# An antibody against the methylmalonyl-CoA carboxyltransferase 1.3S subunit

This site posed a problem of mixed chemistry. Its short strands and loops set hydrophobic side chains beside acidic ones and exposed backbone, so a binder had to cover nonpolar surface while giving polar groups partners to replace water. The target was the methylmalonyl-CoA carboxyltransferase 1.3S subunit from Bacteroidota, and the binder was an antibody Fv. All structures and binding effects described here were computed, not measured, and may be mistaken.

Target sequence: MNGQTRSVEVADKKAGVKKIAHTKATADTHIGTPLQGMLSKVFVKPGDQVKKNTPLFTIEAMKMETTITAPKDFKIEKVVLAEGNLVEADDLVLETN

Starting antibody: VH: QVQLVQSGAEVKKPGSSVKVSCKASGGNFSRHSYSWVRQAPGQGLEWMGWIYPIYGVVNYAQKFQGRVIITADESSNTAYMELNSLKSEDTAVYYCAKMLTPLDLEDPNEDVRALDIWGQGTMVTVSS VL: DIVLTQTPLSLPVSLGDQASISCRSSQSLLYNNGNTYLHWYLQKPGQSPKLLIYKVSNRFSGVPDRFSGSGSGTDFTLKISRVEAEDLGVYFCSQNYTNITITFGAGTKLELK

Here is the predicted structure of the unmutated complex.
């Protein structure tokens, strides 16, 4: 997903393949991913009010699925990356209030 | 600048447990991953596991699975490593170490995955 | 687990010598994003380990330019162009290829002849 947050294109000359770099989670209102893998499910939409421990999304890697839950109560402002995206650690997935 | 300060040396009997603390200062505790690494006397470094506090995600080295519990307390900016069923071969210095994240980097898109700040180490001696 | 094999395990030197330390991985450390997650740490006597080189060849902040790293895939080298007394200690290579598990080489002790 490339809404108002533009992914930076990174050239990888060793592999001969262009890679899309995603925005990293750096702010208190950012929810990123602790792991690399595929963003397999996203359970929330903009406008949702979620409570601590509410499932937000899943990351699939090496035949296991990790569910990321809300660390506190907040409202979902934006879903930055959609299901099916390959992600790396600390990639921004959600913006919150 | 982040600093990691660990709890003091401990002497334990076989079969007991130890819980080592690692207090972070000068940074965003919750948004860093913290590893535990031990070193037996005269030996190399052995990674035990990591925690990413904001996400509550932990991973353990297979050797320690079932004996180690890594936790974090965000209110005190402290990570903990508890090792159960201690044996004499668990005698070691235990380090906590912080992984570089985009918060630490001039280019936040650089992916490094290296341990940049280490605690001073905690000697745990297991003897009868 | 990814096994890292360091050679030599002990490297006696005189001050001013060039030193070279090898690290071999049981599998390629080149990730699909083009990064190679092979790092070098130095542990001086009585101290905690410190990051020296990250991702093969990048010197960490404050590391002198006499240290250089090279290699690709499975074979990596750390070189010191002129050994100084403060360089003595144990050098560890480390990998974080999966960002799930970390392993270390057994270490190379750089010591005076």
């Amino acid at each position: 997903m490339n809404g108002q947050t533009r992914s930076v294109e990174v050239a990888d000359k060793k592999a001969g393949v262009k890679k899309i770099a995603h925005t990293k989670a750096t702010a208190d209102t950012h929810i990123g991913t602790p792991l690399q893998g595929m963003l397999s499910k996203v359970f929330v939409k903009p406008g949702d009010q979620v409570k601590k421990n509410t499932p937000l999304f899943t990351i699939e890697a090496m035949k296991m699925e990790t569910t990321i839950t809300a660390p506190k109560d907040f409202k979902i402002e934006k879903v930055v990356l959609a299901e099916g995206n390959l992600v790396e650690a600390d990639d921004l997935v959600l913006e919150t209030n | 600048q982040v600093q990691l300060v660990q709890s003091g040396a401990e002497v334990k009997k076989p079969g007991s447990s130890v819980k080592v603390s690692c207090k972070a200062s000068g940074g965003n505790f919750s948004r860093h991953s913290y590893s535990w690494v031990r070193q037996a006397p005269g030996q190399g470094l052995e990674w035990m596991g990591w925690i990413y506090p904001i996400y509550g995600v932990v991973n353990y080295a297979q050797k320690f699975q079932g004996r180690v519990i890594i936790t974090a307390d965000e209110s005190s900016n402290t990570a903990y490593m508890e090792l159960n069923s201690l044996k004499s071969e668990d005698t070691a210095v235990y380090y906590c170490a912080k992984m570089l994240t985009p918060l630490d980097l001039e280019d936040p898109n650089e992916d490094v995955r290296a341990l940049d700040i280490w605690g001073q180490g905690t000697m745990v001696t297991v003897s009868s | 687990d990814i096994v890292l094999t360091q050679t030599p395990l002990s490297l006696p030197v005189s001050l001013g010598d060039q030193a070279s330390i090898s690290c071999r991985s049981s599998q390629s450390l080149l990730y699909n994003n083009g990064n190679t997650y092979l790092h070098w740490y130095l542990q001086k006597p009585g101290q905690s380990p410190k990051l020296l080189i990250y991702k093969v060849s990048n010197r960490f902040s404050g590391v002198p330019d006499r240290f250089s790293g090279s290699g690709s895939g499975t074979d990596f080298t750390l070189k010191i162009s002129r050994v100084e007394a403060e360089d003595l200690g144990v050098y560890f290579c480390s990998q974080n290829y999966t960002n799930i598990t970390i392993t270390f080489g057994a270490g190379t002790k750089l010591e005076l002849k």

The prefixes H: and L: mark the antibody's heavy and light chains, numbered sequentially along each chain, and unprefixed residues belong to the target. Each candidate was compared with the parent sequence, the best design up to that point.

## The polar contacts of H3, H1, L1 and L3

The first candidate carried aspartate in place of H:Asn109 and glutamate in place of H:Arg113, and predicted affinity decreased sharply. The original residues had only grazed the target, the asparagine at His22 and Lys24, the arginine at Gln36. The candidate could not be placed reliably. Loop H3 already held H:Asp111 near Glu88, so further negative charge may have been repelled.

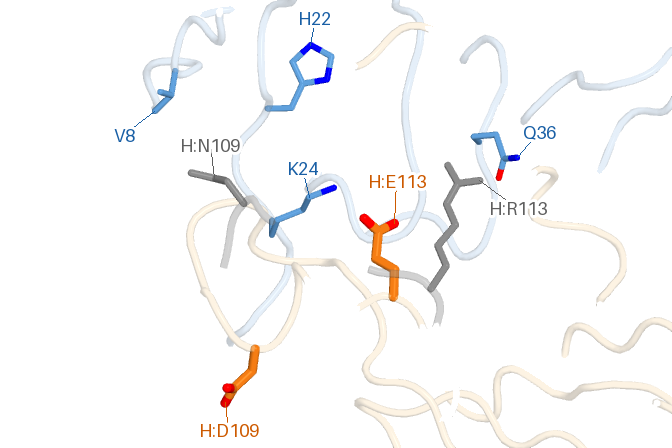
Aspartate at H:109 and glutamate at H:113, overlaid on the parent's pose near His22, Lys24 and Gln36, with old side chains gray, new ones orange and target residues blue. In every panel, a dashed line is a polar contact in that particular model; the discussion ignores those that don't recur across predictions.

Proline in place of H:Arg31, with valine in place of L:Thr98, was predicted to weaken binding greatly. The arginine had hydrogen-bonded to the backbone of Ala27, Asp28 and His30, while the threonine lay against Met62 and bonded to Gln36 through its own backbone. No dependable complex emerged. Proline has no hydrogen-bond donor, which offered one explanation.

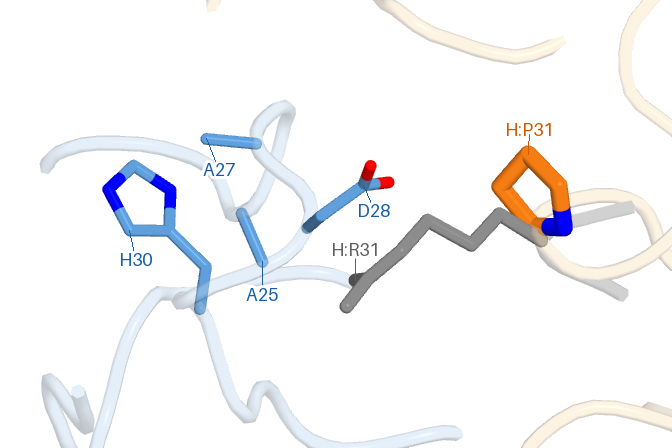
Proline at H:31, overlaid on the parent's pose beside Ala27, Asp28 and His30.

With glycine in place of H:Arg113 and aspartate in place of L:Asn33, the predicted effect was strongly negative. L:Asn33 had hydrogen-bonded to Glu88, and the candidate's position on the target was uncertain. An amide can donate to a carboxylate, whereas aspartate would normally repel it. Losing the arginine also made the antibody more negative.

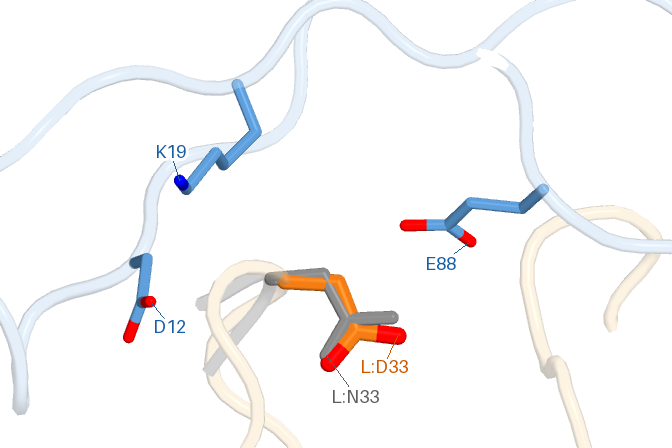
Aspartate at L:33, overlaid on the parent's pose with Asp12, Lys19 and Glu88.

Serine in place of H:Arg31, together with glutamate in place of L:Asn33, was predicted to diminish binding severely. Again no trustworthy pose was found. Serine was probably too short to reproduce the arginine's backbone bonds, and glutamate presented the same charge problem as aspartate. Either could have been responsible.

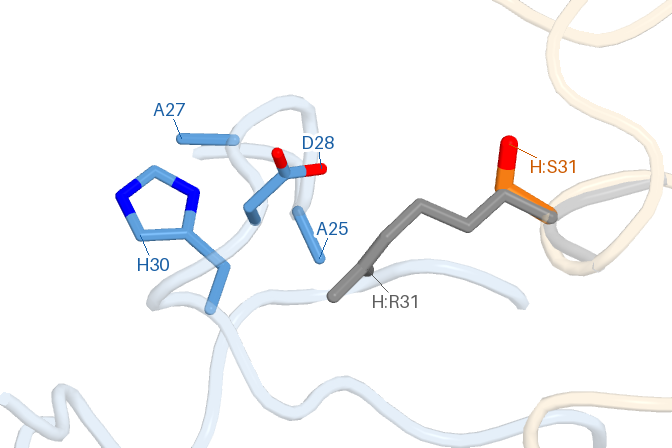
Serine at H:31, overlaid on the parent's pose beside Ala27, Asp28 and His30.

## Loop H3 at Lys24 and Asp90

Histidine in place of H:Pro102 and glutamine in place of L:Tyr31 decreased predicted affinity. Histidine kept the proline's packing against Lys24 and Asp90 and added a hydrogen bond to the Ala25 backbone. Glutamine bonded to Gln36, where tyrosine had packed, and H:Arg113 gained a salt bridge to Glu88. However, the bonds from H:Arg31 to Asp28 and from L:Thr98 to Gln36 disappeared. The new polar contacts apparently did not repay the losses.

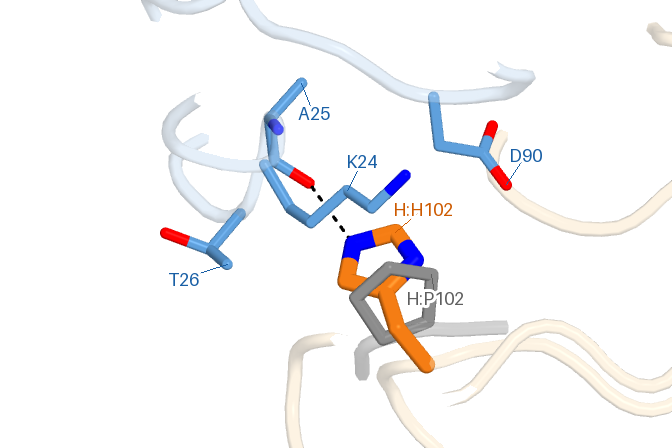
Histidine at H:102 with Lys24, Ala25, Thr26 and Asp90.

For serine in place of H:Pro102 and isoleucine in place of H:Arg113, the predicted effect was large and negative. The model settled on no clear arrangement. Serine lacked the ring that had rested on Lys24 and Asp90, and isoleucine removed a positive charge near Gln36.

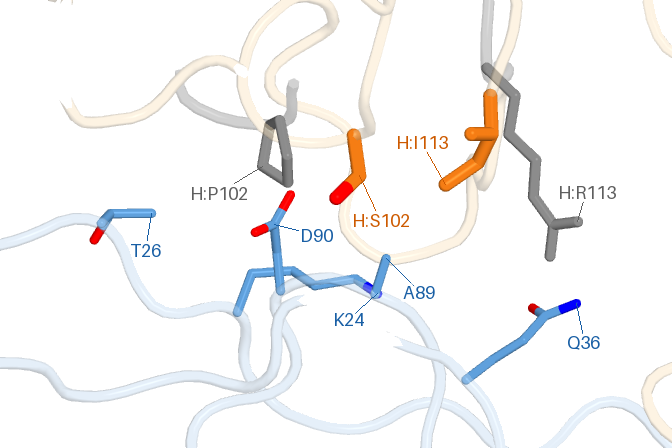
Serine at H:102 and isoleucine at H:113 with Lys24, Gln36 and Asp90.

Leucine in place of H:Pro102, paired with valine in place of L:Thr98, was predicted to weaken binding drastically, and the pose was unreliable. Leucine remained nonpolar but could not restrain the backbone as proline does, so loop shape may have mattered. Valine, which lacks threonine's hydroxyl, remained a suspect too.

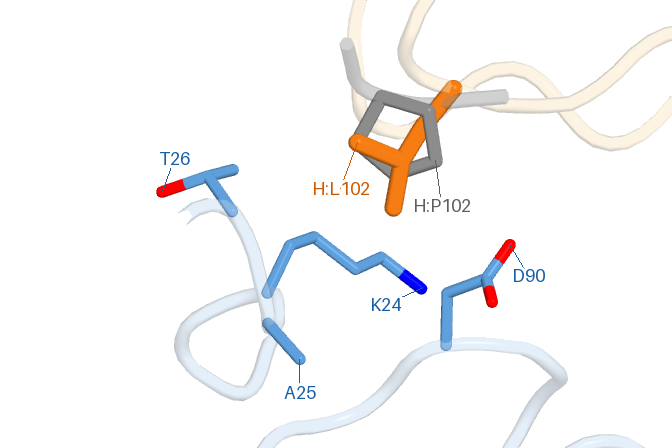
Leucine at H:102 with Lys24, Ala25, Thr26 and Asp90.

## Loops H2 and L3 around Pro34 and Gln36

Leucine in place of H:Ile54 and threonine in place of L:Asn99 were predicted to strengthen binding. Leucine sat against Pro71 as isoleucine had, and threonine, like asparagine, only brushed Leu35, Gln36 and Ala89. Neighboring H:Tyr55 now also packed against Ile68, suggesting a closer hydrophobic fit, though neither substitution could be credited alone. Both entered the parent sequence.

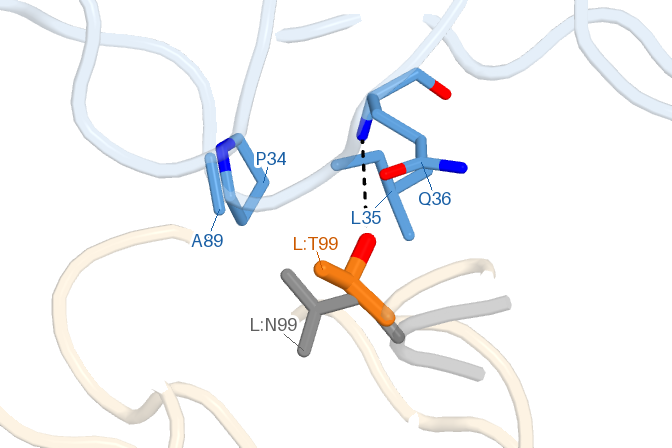
Threonine at L:99 with Pro34, Leu35, Gln36 and Ala89.

Threonine in place of H:Tyr55, with histidine in place of L:Thr99, decreased predicted affinity steeply. The tyrosine had covered Gly32, Pro34 and Ile68 and hydrogen-bonded to the Gly32 backbone. No credible complex was modelled. Threonine probably could not span that patch, and histidine may have crowded the space by Leu35 and Gln36.

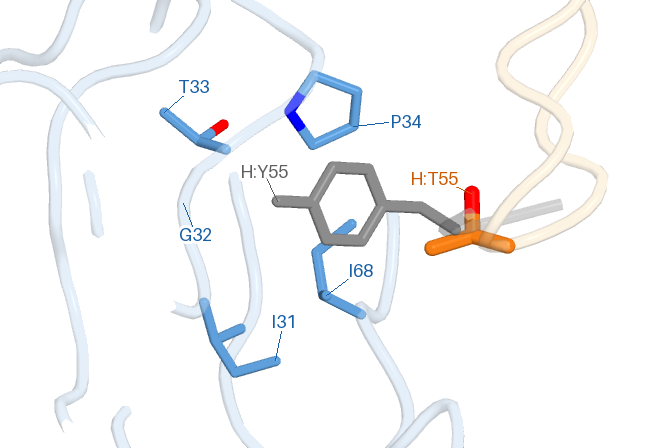
Threonine at H:55, overlaid on the parent's pose near Gly32, Pro34 and Ile68.

## Where H3 and L3 met the target

Aspartate in place of H:Pro102 and lysine in place of L:Tyr97 had a strongly negative predicted effect. The tyrosine had made only glancing contact with Gln36, and the new pose was uncertain. Although aspartate might have paired with Lys24, it would also have faced Asp90, a plausible source of repulsion.

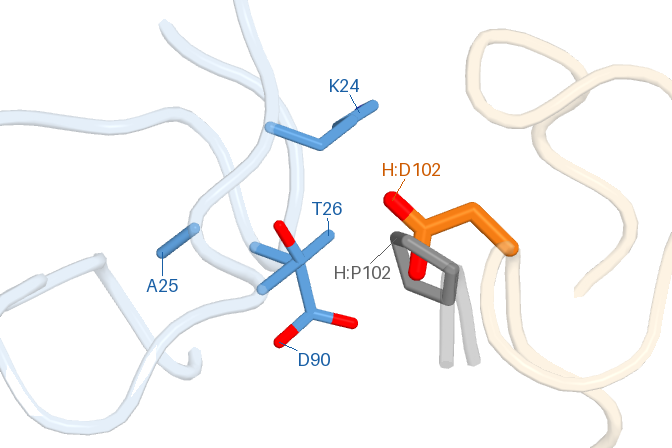
Aspartate at H:102 with Lys24, Ala25, Thr26 and Asp90.

Glycine in place of H:Pro102, combined with alanine in place of L:Thr98, was predicted to diminish binding. Glycine made no lasting contact, alanine lacked the threonine's backbone bond to Gln36, and the antibody shifted. Packing appeared at Ile31, Glu88 and Gln36, but H:Arg31 lost its bond to Asp28 and L:Tyr31 lost one to Gln36. The smaller residues may have held the loops less precisely.

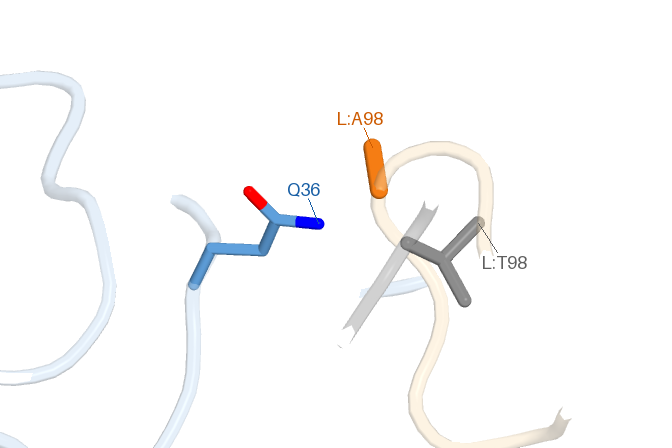
Alanine at L:98 beside Gln36.

## The flanking loops H2 and L1

Predicted affinity decreased greatly with alanine in place of H:Val57 and aspartate in place of L:Tyr31. Valine had rested on Pro34 and Thr66, and tyrosine had both packed against and bonded to Gln36. The candidate found no convincing pose. Both substitutions removed packing surface, and aspartate added negative charge to the loop facing Glu88.

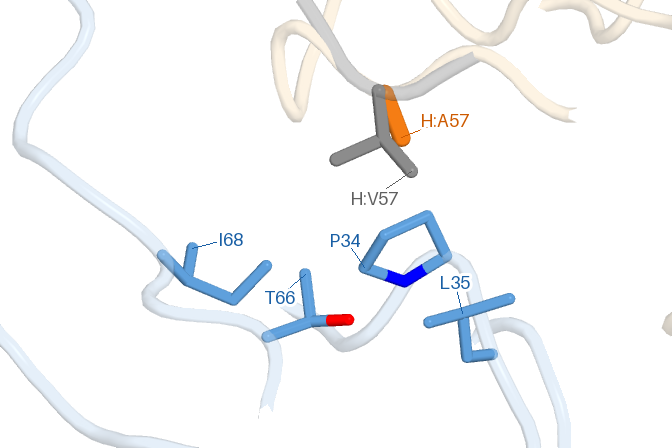
Alanine at H:57, overlaid on the parent's pose near Pro34, Leu35, Thr66 and Ile68.

Histidine in place of H:Leu54 and threonine in place of L:Gly34 were predicted to weaken binding substantially, and the placement was doubtful. A polar ring may have suited Pro71 less well than leucine or isoleucine. The glycine had no persistent target contact, but it may have allowed a turn that threonine resisted.

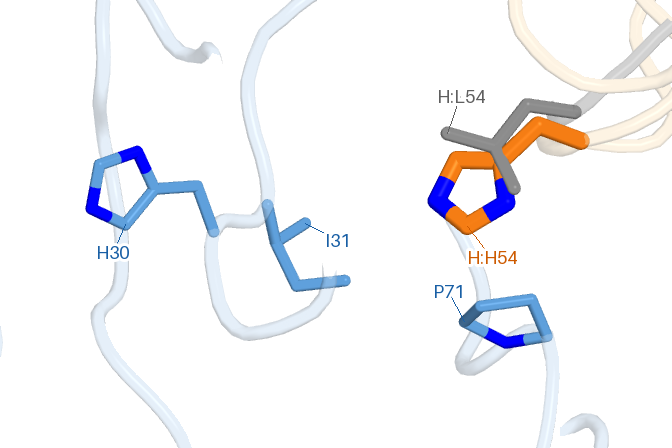
Histidine at H:54 with His30, Ile31 and Pro71.

## The margins of H3 and the light-chain loops

Serine in place of H:Thr101, with threonine in place of L:Tyr97, was predicted to boost binding. Before and after, these positions only skimmed Asp90 and Gln36, respectively. A hydrogen bond to Glu88 passed from L:Asn33 to L:Tyr31, but the contacts did not clearly explain the gain. This candidate became the parent sequence.

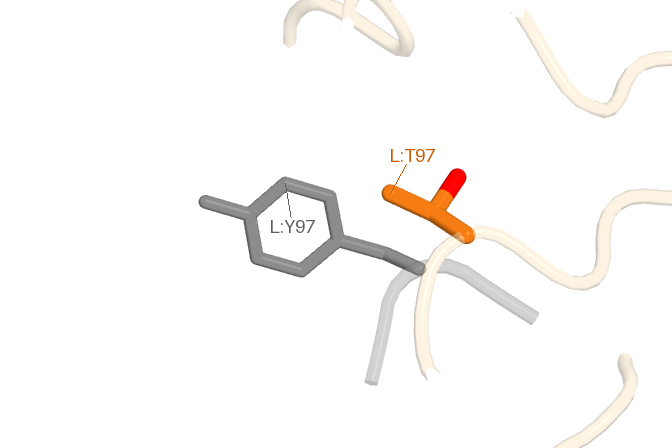
Threonine at L:97, with no target residue close enough to be drawn.

Histidine in place of H:Ser101 and threonine in place of H:Leu103 left predicted affinity essentially unchanged. Histidine lightly touched Ala25 as well as Asp90, and threonine packed on Thr26 as leucine had. The bond from L:Tyr31 to Glu88 and the packing of L:Asn32 on Lys19 were lost at little apparent net cost. The parent sequence was retained.

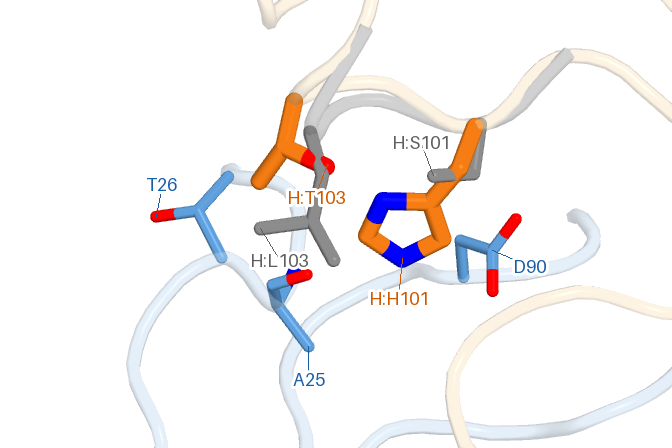
Threonine at H:103 and histidine at H:101 with Ala25, Thr26 and Asp90.

With proline in place of H:Glu106 and aspartate in place of L:Asn96, predicted affinity increased. Neither position contacted the target consistently, before or after. Elsewhere, L:Tyr37 gained a bond to Gln36, L:Asn33 regained its bond to Glu88, and H:Asp111 packed against Glu88. L:Tyr31 lost its bonds to both residues, and H:Arg113 lost a salt bridge to Glu88. The benefit was presumably indirect, perhaps through a stiffer H3 loop. Both substitutions were carried forward.

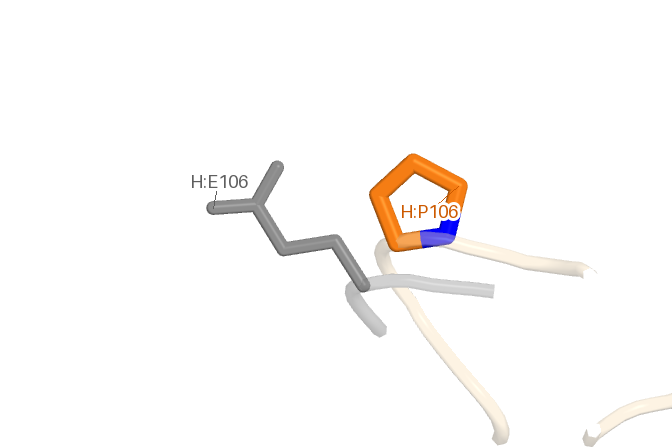
Proline at H:106, with no target residue near enough to be shown.

Glutamine in place of L:Asn32 and serine in place of L:Tyr37 were predicted to diminish binding sharply. Glutamine grazed Leu86 just as asparagine had, but serine lost the tyrosine's packing and hydrogen bond at Gln36. H:Arg113 also lost its bond to Gln36, and L:Thr99 its packing on Leu35. These losses pointed to the missing tyrosine, although it was not tested alone.

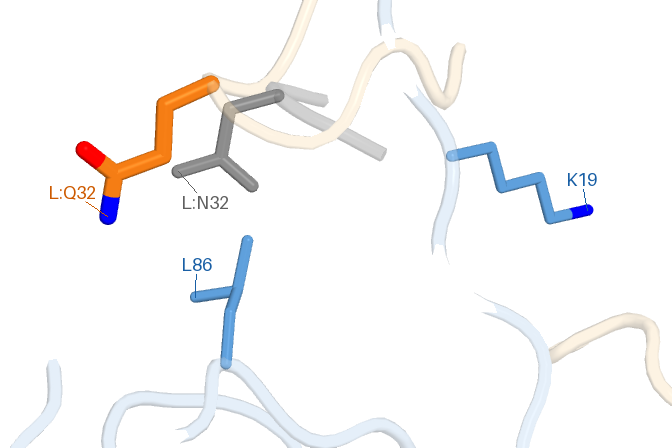
Glutamine at L:32 with Lys19 and Leu86.

## The whole interface

The best design contained H:Leu54, H:Ser101, H:Pro106, L:Asp96, L:Thr97 and L:Thr99. It was predicted to bind far more strongly than the starting antibody, and its interface was modelled with confidence.

Final antibody: VH: QVQLVQSGAEVKKPGSSVKVSCKASGGNFSRHSYSWVRQAPGQGLEWMGWIYPLYGVVNYAQKFQGRVIITADESSNTAYMELNSLKSEDTAVYYCAKMLSPLDLPDPNEDVRALDIWGQGTMVTVSS VL: DIVLTQTPLSLPVSLGDQASISCRSSQSLLYNNGNTYLHWYLQKPGQSPKLLIYKVSNRFSGVPDRFSGSGSGTDFTLKISRVEAEDLGVYFCSQDTTTITITFGAGTKLELK

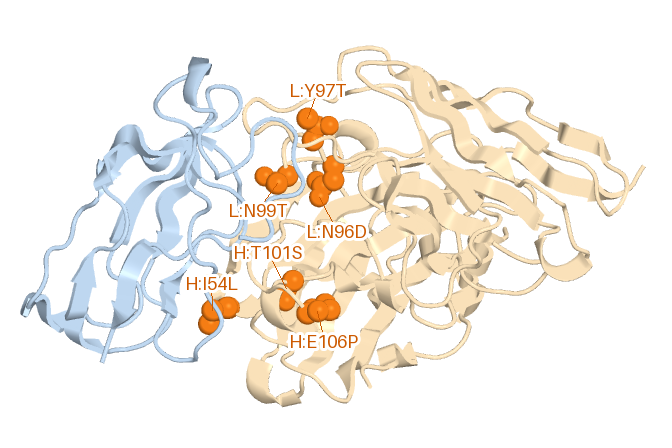
The final complex, with the target pale blue, the antibody pale orange and side chains that differ from the start shown as orange spheres.

Because substitutions came in pairs, preferences at single positions remained inferences. The predictions favored aromatic and aliphatic cover over the nonpolar patch: H:Tyr52, H:Tyr55 and H:Val57 on Pro34, H:Trp50 on Leu35, H:Leu54 on Pro71, and L:Thr98 and L:Ile100 on Met62.

Around that patch, they favored well-placed hydrogen-bond partners. H:Arg31 reached the backbone of Ala27, Asp28 and His30, H:Tyr52 bonded to Asp90, and the neutral amide of L:Asn33 met Glu88. Gln36 was held by L:Tyr37, H:Arg113 and the L3 backbone, with L:Tyr31 packed alongside.

The predictions disfavored every candidate that replaced H:Pro102, H:Arg113 or L:Thr98, as well as those that shrank the contacting tyrosines or introduced acids facing Glu88 or Asp90. They favored keeping these anchors and making changes around them, through conservative packing substitutions or at loop positions with little direct contact.